Q: The target is an RNA polymerase sigma subunit, or possibly one domain of it: MLNKIRKQKIGDKEYSFKMTNRTIRKIDEKYGNYGSVIYGLMEGQQFYTNALRLVSMCCVDKEKVLINKEENTYEEKIKEWDIEELENVITGQQYQEITNLAVELYIDYMGLNKNNEEETKNKEAKKEKN

The binder is an antibody Fv that starts as: VH: QVQLQESGPGLVKPSETLSLTCTVSGFSIANYAVHWVRQAPGKGLEWLGVITARGRTLYNTPFTSRLTISVDTSKNQFSLKLSSVTAADTAVYYCARVEDMAFAHWGQGTLVTVSS VL: EIVLTQSPDFQSVTPKEKVTITCRASQSIGSYLHWYQQKPDQSPKLLIKHASTLHSGIPSRFSGSGSGTDFTLTINSLEAEDAATYYCQQALQYPLTFGQGTKLEIK

Co-folded model of the target and the binder:
């Protein structure tokens, strides 16, 4: 499987995203229903909310998180967002970009995109010759 | 309430394109996905693909080269085209809608026979 | 792709008896498993969603259980109208897949 990394600007910073098996576990832990998030994203039920939920758990960048303020101790953790945090920092244009990103991250993870995109392009090329 | 109905020709010649429509009522198709499922005579159910609420199409792997699913929101219709058909494509074709993650709404199905 | 294997393929049953149909997934699907009933010349009908939740309007003699890879559909007191083919379907990921079906006939 190709390890495709997708870039997306969130507020003023650009981040790297990839859906992985960790994403599934994190969504189940936080939202209790990975399947509902995917079906909402793909079927259009709470589409925007479920897009944010998926993307919020797909970042592959790490950030330092303060864990002991008295000792000034930090730990590196994979970047995640709460939905309210995302809503407060993204622009309307970035929100639309994130909805497309969410769909493509899932398709990349499942391998469907490679086969579907290749065959769709072949069909379109064939139609143009006809 | 929510209703889906498939229509199209019952007989298609080998190598030609099978073309079906799914007419919906009771909901706006601009906000919801529609799936296509088929069933060869005496066989099980086979998921063909989906067009999502945003118009993204996804096809089951065996059909990616031959299948096109589309929507015409002005007619509340979804369409399926399957090119280069063979006898193996003889089946009852269903359109269906997901509710609460399950296929709660099915059309009545339409039989398409591929024969010379 | 997630393969669903049902057992048995066919069963001839006597009314009022308990019937059990199993569905095994090739990988864990949590509780994202649905059951459908299909009578001859009819569309599939949703019976059980999310492994164990009875769909609205379905008689209480139907029940479902299981999670992960092993799932069971139970008909506690079979009625003549339950003669049909039963399918499981996983809803965890695309492509969506169905079990091969279990046909029940009345003896």
């Amino acid at each position: 499987m190709l390890n495709k990394i997708r870039k997306q600007k969130i507020g003023d910073k650009e981040y790297s995203f990839k859906m992985t098996n960790r994403t599934i576990r994190k969504i189940d832990e936080k939202y209790g229903n990975y399947g509902s998030v995917i079906y909402g994203l793909m079927e259009g039920q709470q589409f925007y909310t479920n897009a944010l939920r998926l993307v919020s758990m797909c970042c592959v960048d790490k950030e330092k998180v303060l864990i002991n303020k008295e000792e000034n101790t930090y730990e590196e953790k994979i970047k995640e967002w709460d939905i309210e945090e995302l809503e407060n920092v993204i622009t309307g244009q970035q929100y639309q970009e994130i909805t497309n990103l969410a769909v493509e991250l899932y398709i990349d993870y499942m391998g469907l995109n490679k086969n579907n995109e290749e065959e769709t392009k072949n069909k379109e090329a064939k139609k143009e010759k006809n | 309430q929510v209703q889906l109905q498939e229509s199209g020709p019952g007989l298609v010649k080998p190598s030609e394109t099978l073309s079906l429509t799914c007419t919906v009522s009771g909901f706006s198709i601009a906000n919801y996905a529609v799936h296509w499922v088929r069933q060869a005579p005496g066989k099980g159910l086979e998921w063909l693909g989906v067009i999502t609420a945003r118009g993204r199409t996804l096809y089951n792997t065996p059909f990616t080269s031959r299948l096109t699913i589309s929507v015409d929101t002005s007619k509340n219709q979804f369409s399926l085209k399957l090119s280069s058909v063979t006898a193996a494509d003889t089946a009852v074709y269903y359109c269906a809608r997901v509710e609460d993650m399950a296929f709660a709404h099915w059309g009545q199905g339409t039989l398409v026979t591929v024969s010379s | 792709e997630i393969v669903l294997t049902q057992s048995p393929d066919f069963q001839s049953v006597t009314p009022k008896e308990k019937v059990t149909i199993t569905c095994r997934a090739s990988q864990s699907i949590g509780s994202y498993l649905h059951w459908y009933q299909q009578k001859p010349d009819q569309s599939p009908k949703l019976l059980i969603k999310h492994a164990s939740t009875l769909h609205s309007g379905i008689p209480s003699r139907f029940s479902g259980s299981g999670s992960g890879t092993d799932f069971t559909l139970t008909i506690n007191s079979l009625e003549a109208e339950d003669a049909a083919t039963y399918y499981c379907q996983q809803a965890l990921q695309y492509p969506l897949t169905f079990g091969q079906g279990t046909k029940l006939e009345i003896k």

Where does it sit?

A: On a largely helical site that includes Tyr39, Met42, Glu43, Phe47, Val103, Glu104 and Ile107. Binder residues carry HC or LC for heavy or light chain, target residues have no prefix, and numbering is sequential along each chain. All structures and binding effects here are computed predictions, not measurements.

Q: The start is our reference, the best design so far. HC Arg54 touches Phe47 and hydrogen-bonds to Asn100, while LC Tyr32 bonds to Asn33 and the Gly35 backbone. What do HC R54L and LC Y32L do?

A: Predicted affinity is about the same, so the reference stays. HC Leu54 rests against Phe47 and Asn100, and LC Leu32 against Gly35. The lost hydrogen bonds may be worth little, since water competes for them.

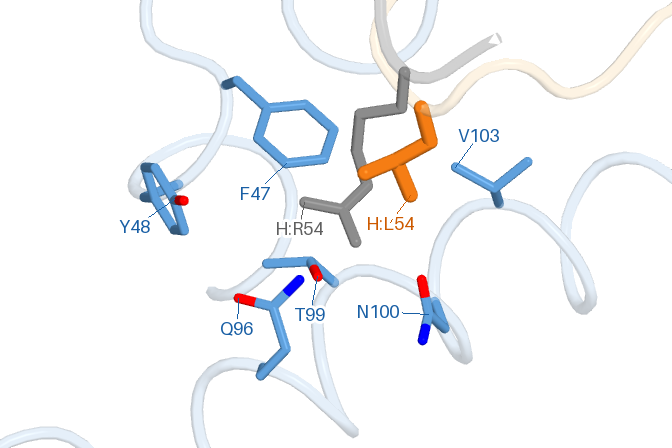
HC R54L near Phe47 and Asn100, with the old side chain gray, the new one orange and target residues blue. These views use one predicted model apiece and draw its polar contacts as dashes; the text goes by what most predictions agree on, which may be fewer bonds.

Q: HC Leu58 contacts Met42 and Ile107, and HC Met101 contacts Gly35 and Tyr39. What about HC L58S with HC M101L?

A: That design comes out far behind in the prediction, with no reliable placement on the target. Small, polar serine probably covers the hydrophobic patch poorly, though either mutation could be responsible.

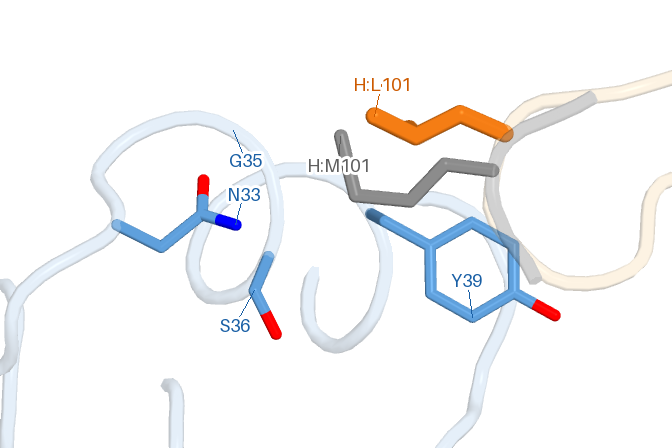
HC M101L beside Gly35, Ser36 and Tyr39.

Q: And HC Y32I, A33G and R54K? HC Tyr32 grazes Glu43, HC Ala33 sits against it, and HC Arg54 meets Phe47 and Asn100.

A: Together they are expected to reduce affinity. The binding geometry is uncertain, so contacts cannot explain why. Glycine may loosen the first HC loop.

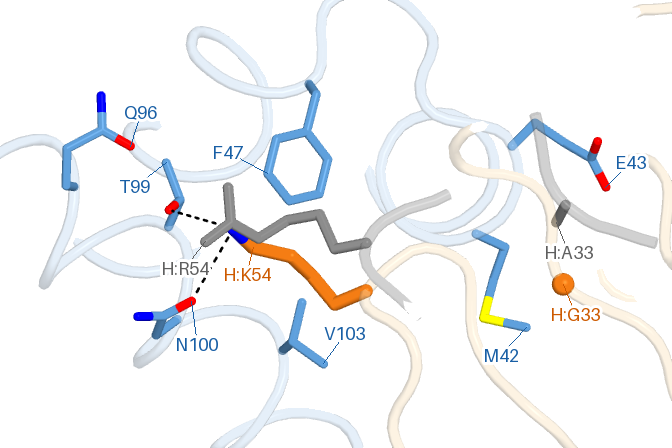
HC R54K and A33G with Glu43, Phe47 and Asn100.

Q: HC Tyr59 bonds through its backbone to Asn116, and HC Glu99 just reaches Gln45. How do HC Y59N and E99Y fare?

A: They come out level in the prediction and are not kept. HC Asn59 has no lasting contact, HC Tyr99 only brushes Gln45, and LC Tyr94 picks up Leu112. Both mutated side chains seem peripheral.

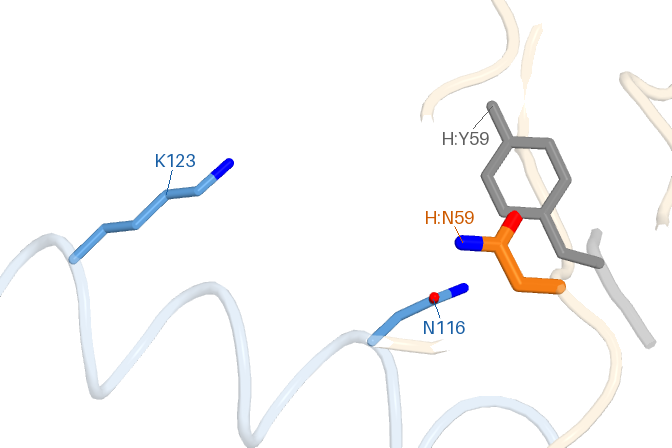
HC Y59N with Asn116 and Lys123.

Q: Suppose HC Y59W changes that same neighbor of Asn116, while HC M101R replaces the methionine on Gly35 and Tyr39?

A: Predicted affinity hardly moves, and the reference stands. HC Arg101 keeps those contacts and hydrogen-bonds to Ser36, while the HC Trp59 and HC Thr57 backbones bond to Asn113. Lost bonds from HC Arg54 to Asn100 and LC Tyr32 to Gly35 may offset the gains.

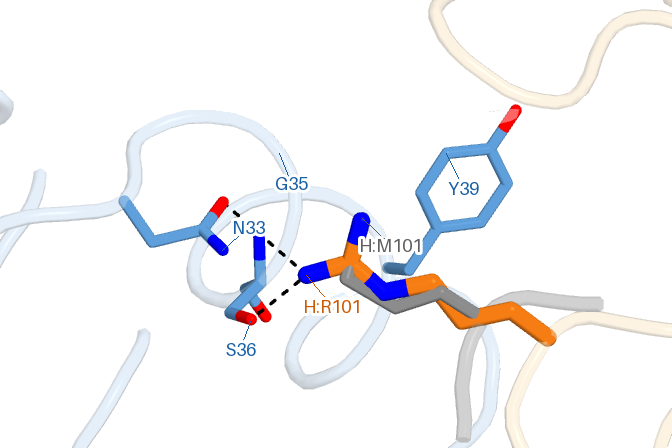
HC M101R next to Gly35, Ser36 and Tyr39.

Q: HC His35 hydrogen-bonds to Glu43, and LC Gln93 lies against Met110. What happens with HC H35R and LC Q93Y?

A: The pair is predicted to destabilize the complex, and no dependable structure emerges. Arginine complements glutamate in charge but may be too long here. The bulkier tyrosine could also contribute.

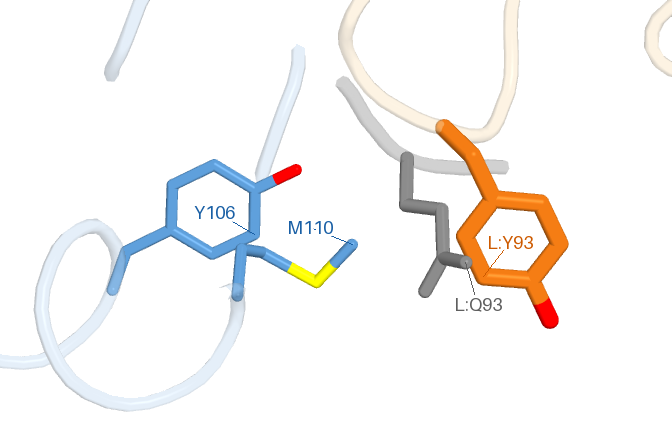
LC Q93Y near Tyr106 and Met110.

Q: HC Thr52 and HC Leu58 both touch Met42, and the leucine also touches Ile107. What of HC T52L with L58I?

A: Predicted affinity increases greatly, making this the reference. The antibody shifts, with HC Leu52 on Met42 and HC Ile58 against Ile107 and Leu112. The HC Thr57 and HC Tyr59 backbones now bond to Asn113, although HC Arg54 loses its bond to Asn100. The new nonpolar shapes plausibly seat this loop better, but neither mutation can be credited alone.

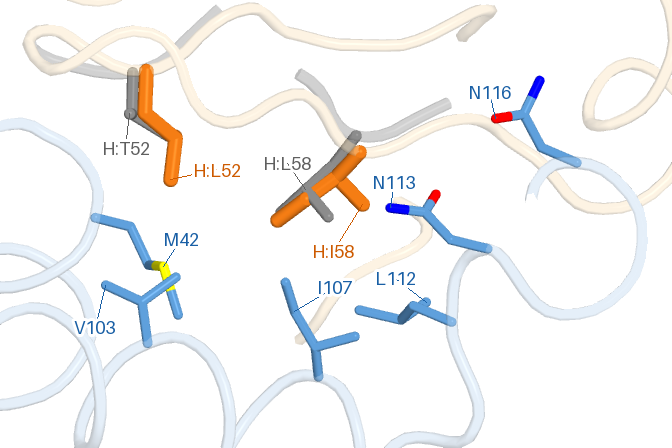
HC L58I and T52L among Met42, Ile107, Leu112 and Asn113.

Q: Now HC Arg54 touches Phe47, HC Ile58 touches Ile107 and Leu112, and HC Val98 touches Tyr39 and Glu43. What follows from HC R54I, I58D and V98K?

A: A large decrease in predicted affinity, without a trustworthy pose. Burying charge is costly, so aspartate and lysine in place of nonpolar contacts are the likeliest causes.

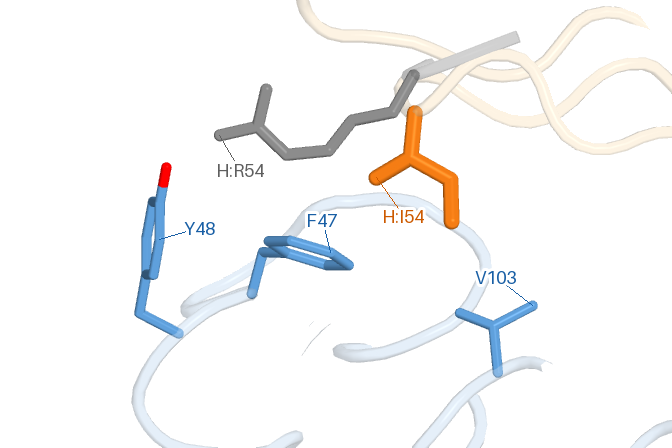
HC R54I laid onto the reference pose, near Phe47, Tyr48 and Val103.

Q: Consider HC N31K with LC L92I and LC Y94M. HC Asn31 skims Glu43 and LC Leu92 skims Tyr34. LC Tyr94 contacts Met42, Tyr106 and Leu112, with hydrogen bonds to Glu43 and Tyr106.

A: This design comes out behind in the prediction. LC Met94 retains only Leu112, the pose moves, and the HC backbone bonds to Asn113 disappear. The other mutated residues remain marginal, so losing the tyrosine's ring and hydroxyl probably matters most.

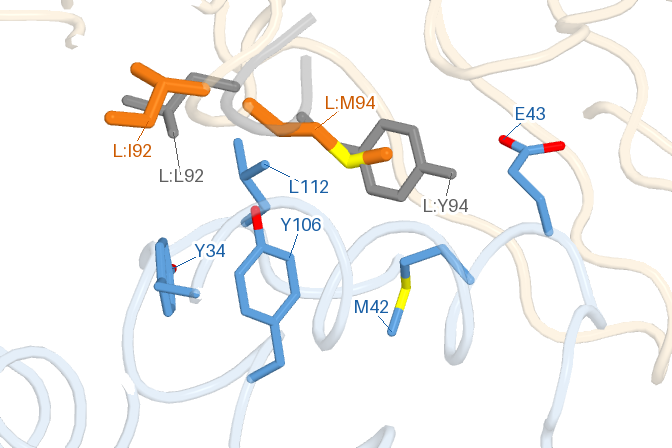
LC Y94M and L92I with Tyr34, Met42, Glu43, Tyr106 and Leu112.

Q: HC Arg56 lies across Val103, Glu104 and Ile107, forming salt bridges with Glu104 and Glu117. The HC Thr57 backbone bonds to Asn113. What do HC R56Y and T57N give?

A: They are expected to reduce affinity sharply. HC Tyr56 keeps the packing and hydrogen-bonds to Glu104, and HC Asn57 keeps the backbone bond. But the salt bridges vanish and HC Ile58 leaves Ile107, suggesting that this acidic patch favors a positive partner.

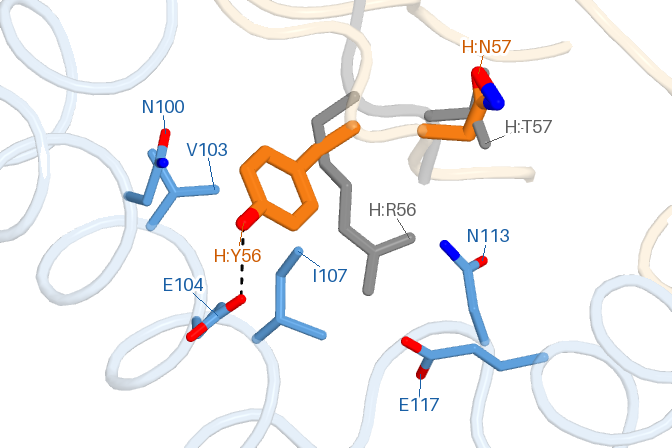
HC R56Y and T57N near Glu104, Ile107, Asn113 and Glu117.

Q: How about HC L52T, R54N and V98I? The leucine rests on Met42, the arginine on Phe47, and the valine on Tyr39 and Glu43.

A: The design comes out ahead in the prediction and becomes the reference. Those contacts survive in a shifted pose. HC Asn54 adds Val103 and a hydrogen bond to Asn100, and the HC Ile98 backbone bonds to Gln45. HC Ala53 pairs backbones with Met42, and HC Asn31 reaches Phe47. Shorter side chains may let the second HC loop settle closer, though the individual effects are unresolved.

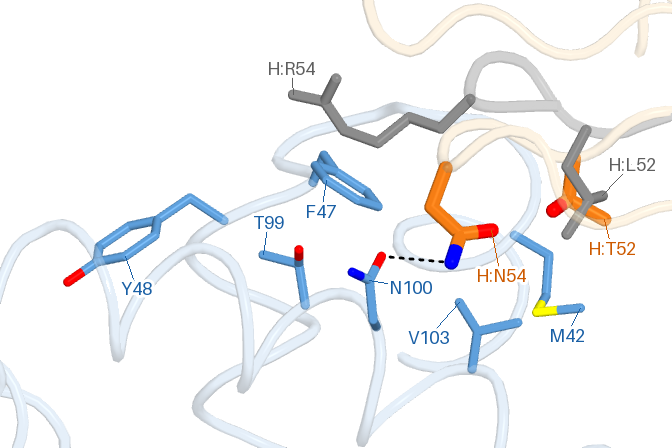
HC R54N and L52T with Met42, Phe47, Asn100 and Val103.

Q: Besides that bond to Met42, HC Ala53 touches Phe47, while HC Tyr32 scarcely meets Glu43. What about HC Y32L and A53I?

A: Predicted affinity decreases. HC Leu32 makes no steady contact, and HC Ile53 touches Gly44 and Phe47 but loses the backbone bond. The pose shifts and HC Asn54 leaves Val103, as if isoleucine's bulk props the loop away.

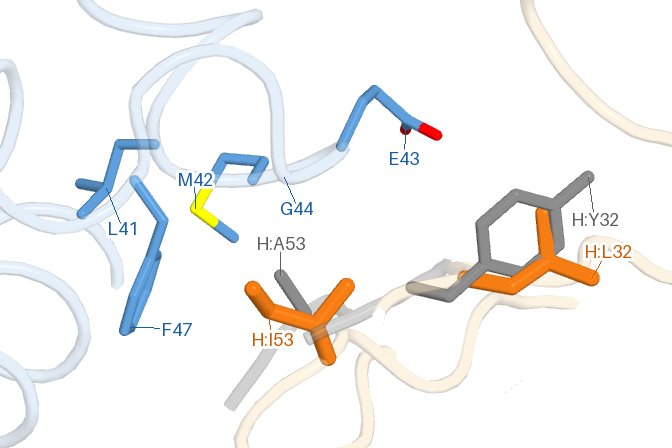
HC A53I and Y32L beside Met42, Glu43, Gly44 and Phe47.

Q: HC Thr52 sits on Met42, and LC Pro95 has no consistent target contact. How do HC T52V and LC P95T compare?

A: They are predicted to stabilize the complex, and both enter the reference. HC Val52 stays on Met42, and LC Thr95 grazes Leu112. LC Tyr94 trades Leu112 for Tyr39 and a bond to Glu43. Valine resembles threonine with a methyl replacing the hydroxyl, which should suit methionine, but removing proline may also help by repositioning the LC loop.

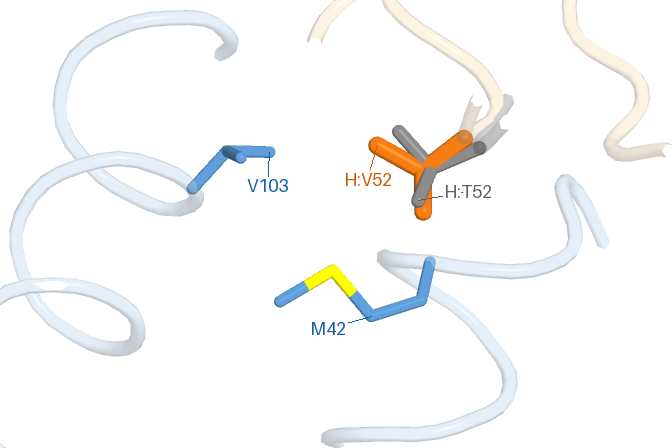
HC T52V near Met42 and Val103.

Q: HC Ile98 contacts Tyr39 and Glu43, and HC Met101 spans Gly35, Ser36 and Tyr39. What do HC I98V and M101I do?

A: They are expected to reduce affinity. HC Val98 no longer reaches Tyr39, and HC Ile101 touches only Tyr39. Both replacements have less reach and probably cover this helix less well.

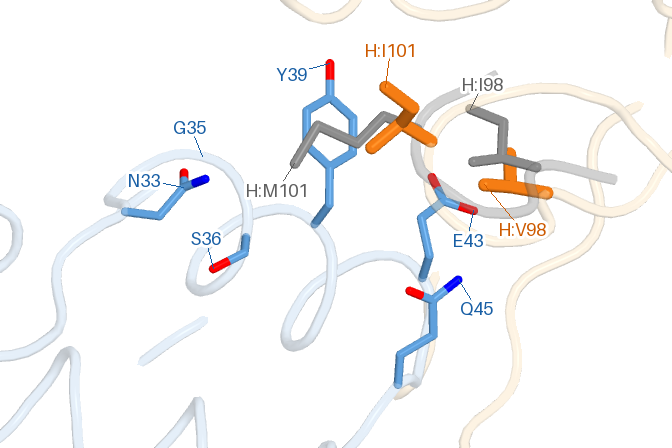
HC M101I and I98V along Gly35, Ser36, Tyr39 and Glu43.

Q: And HC H35N with LC L96I? The histidine rests on and bonds to Glu43, while the leucine brushes Tyr39.

A: Predicted affinity is essentially unchanged, so neither is kept. HC Asn35 still bonds to Glu43, and LC Ile96 remains marginal. A compact hydrogen-bond donor appears sufficient at HC position 35.

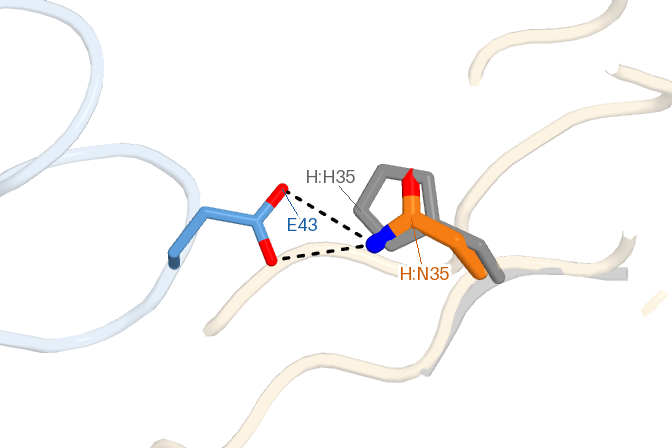
HC H35N beside Glu43.

Q: HC Ala53 meets Met42 and Phe47; HC Asn54 meets Phe47, Asn100 and Val103; and HC Ile58 meets Ile107 and Leu112. What about HC A53V, N54G and I58L?

A: That combination is predicted to destabilize the complex. HC Val53 loses the backbone bond to Met42, and HC Gly54 has no stable contact. HC Leu58 keeps the same partners, so the first two mutations are the more plausible causes.

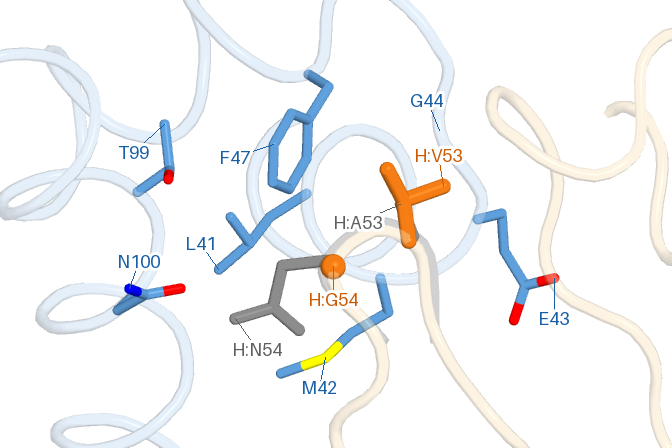
HC A53V and N54G with Met42, Gly44, Phe47 and Asn100.

Q: Which design is best overall?

A: The one carrying HC T52V, R54N, L58I and V98I with LC P95T. It comes out far ahead of the start in the prediction, and its interface is modelled with confidence.

Its sequence is: VH: QVQLQESGPGLVKPSETLSLTCTVSGFSIANYAVHWVRQAPGKGLEWLGVIVANGRTIYNTPFTSRLTISVDTSKNQFSLKLSSVTAADTAVYYCARIEDMAFAHWGQGTLVTVSS VL: EIVLTQSPDFQSVTPKEKVTITCRASQSIGSYLHWYQQKPDQSPKLLIKHASTLHSGIPSRFSGSGSGTDFTLTINSLEAEDAATYYCQQALQYTLTFGQGTKLEIK

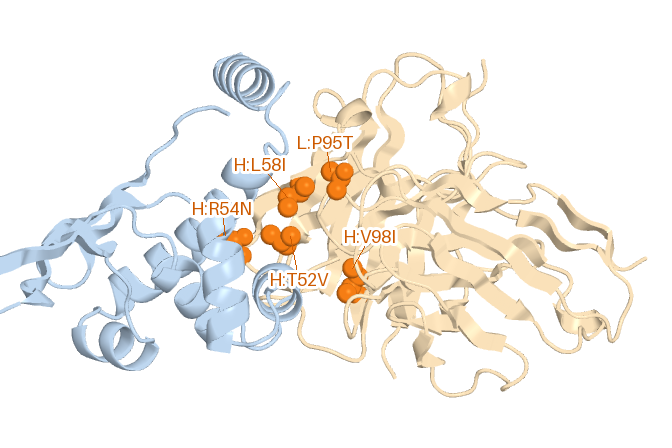
The whole final complex, with the target pale blue, the binder pale orange and side chains that differ from the start as orange spheres.

Q: What does this target want from a binder?

A: The predictions favor a closely fitted second HC loop, although mutations came in groups and single-residue preferences are inferences. That means nonpolar HC Val52 on Met42 and HC Ile58 on Ile107 and Leu112, small HC Ala53 against the Met42 backbone, polar HC Asn54 at Asn100, and positive HC Arg56 at Glu104.

Around Tyr39 and Glu43, they favor a compact donor at HC position 35, hydrophobic HC Ile98, a long unbranched-at-the-base side chain such as methionine or arginine at HC position 101, and aromatic LC Tyr94. They disfavor polar or charged replacements at HC positions 58 and 98, extra bulk at HC positions 35 and 53, and losing either the charge of HC Arg56 or the ring of LC Tyr94.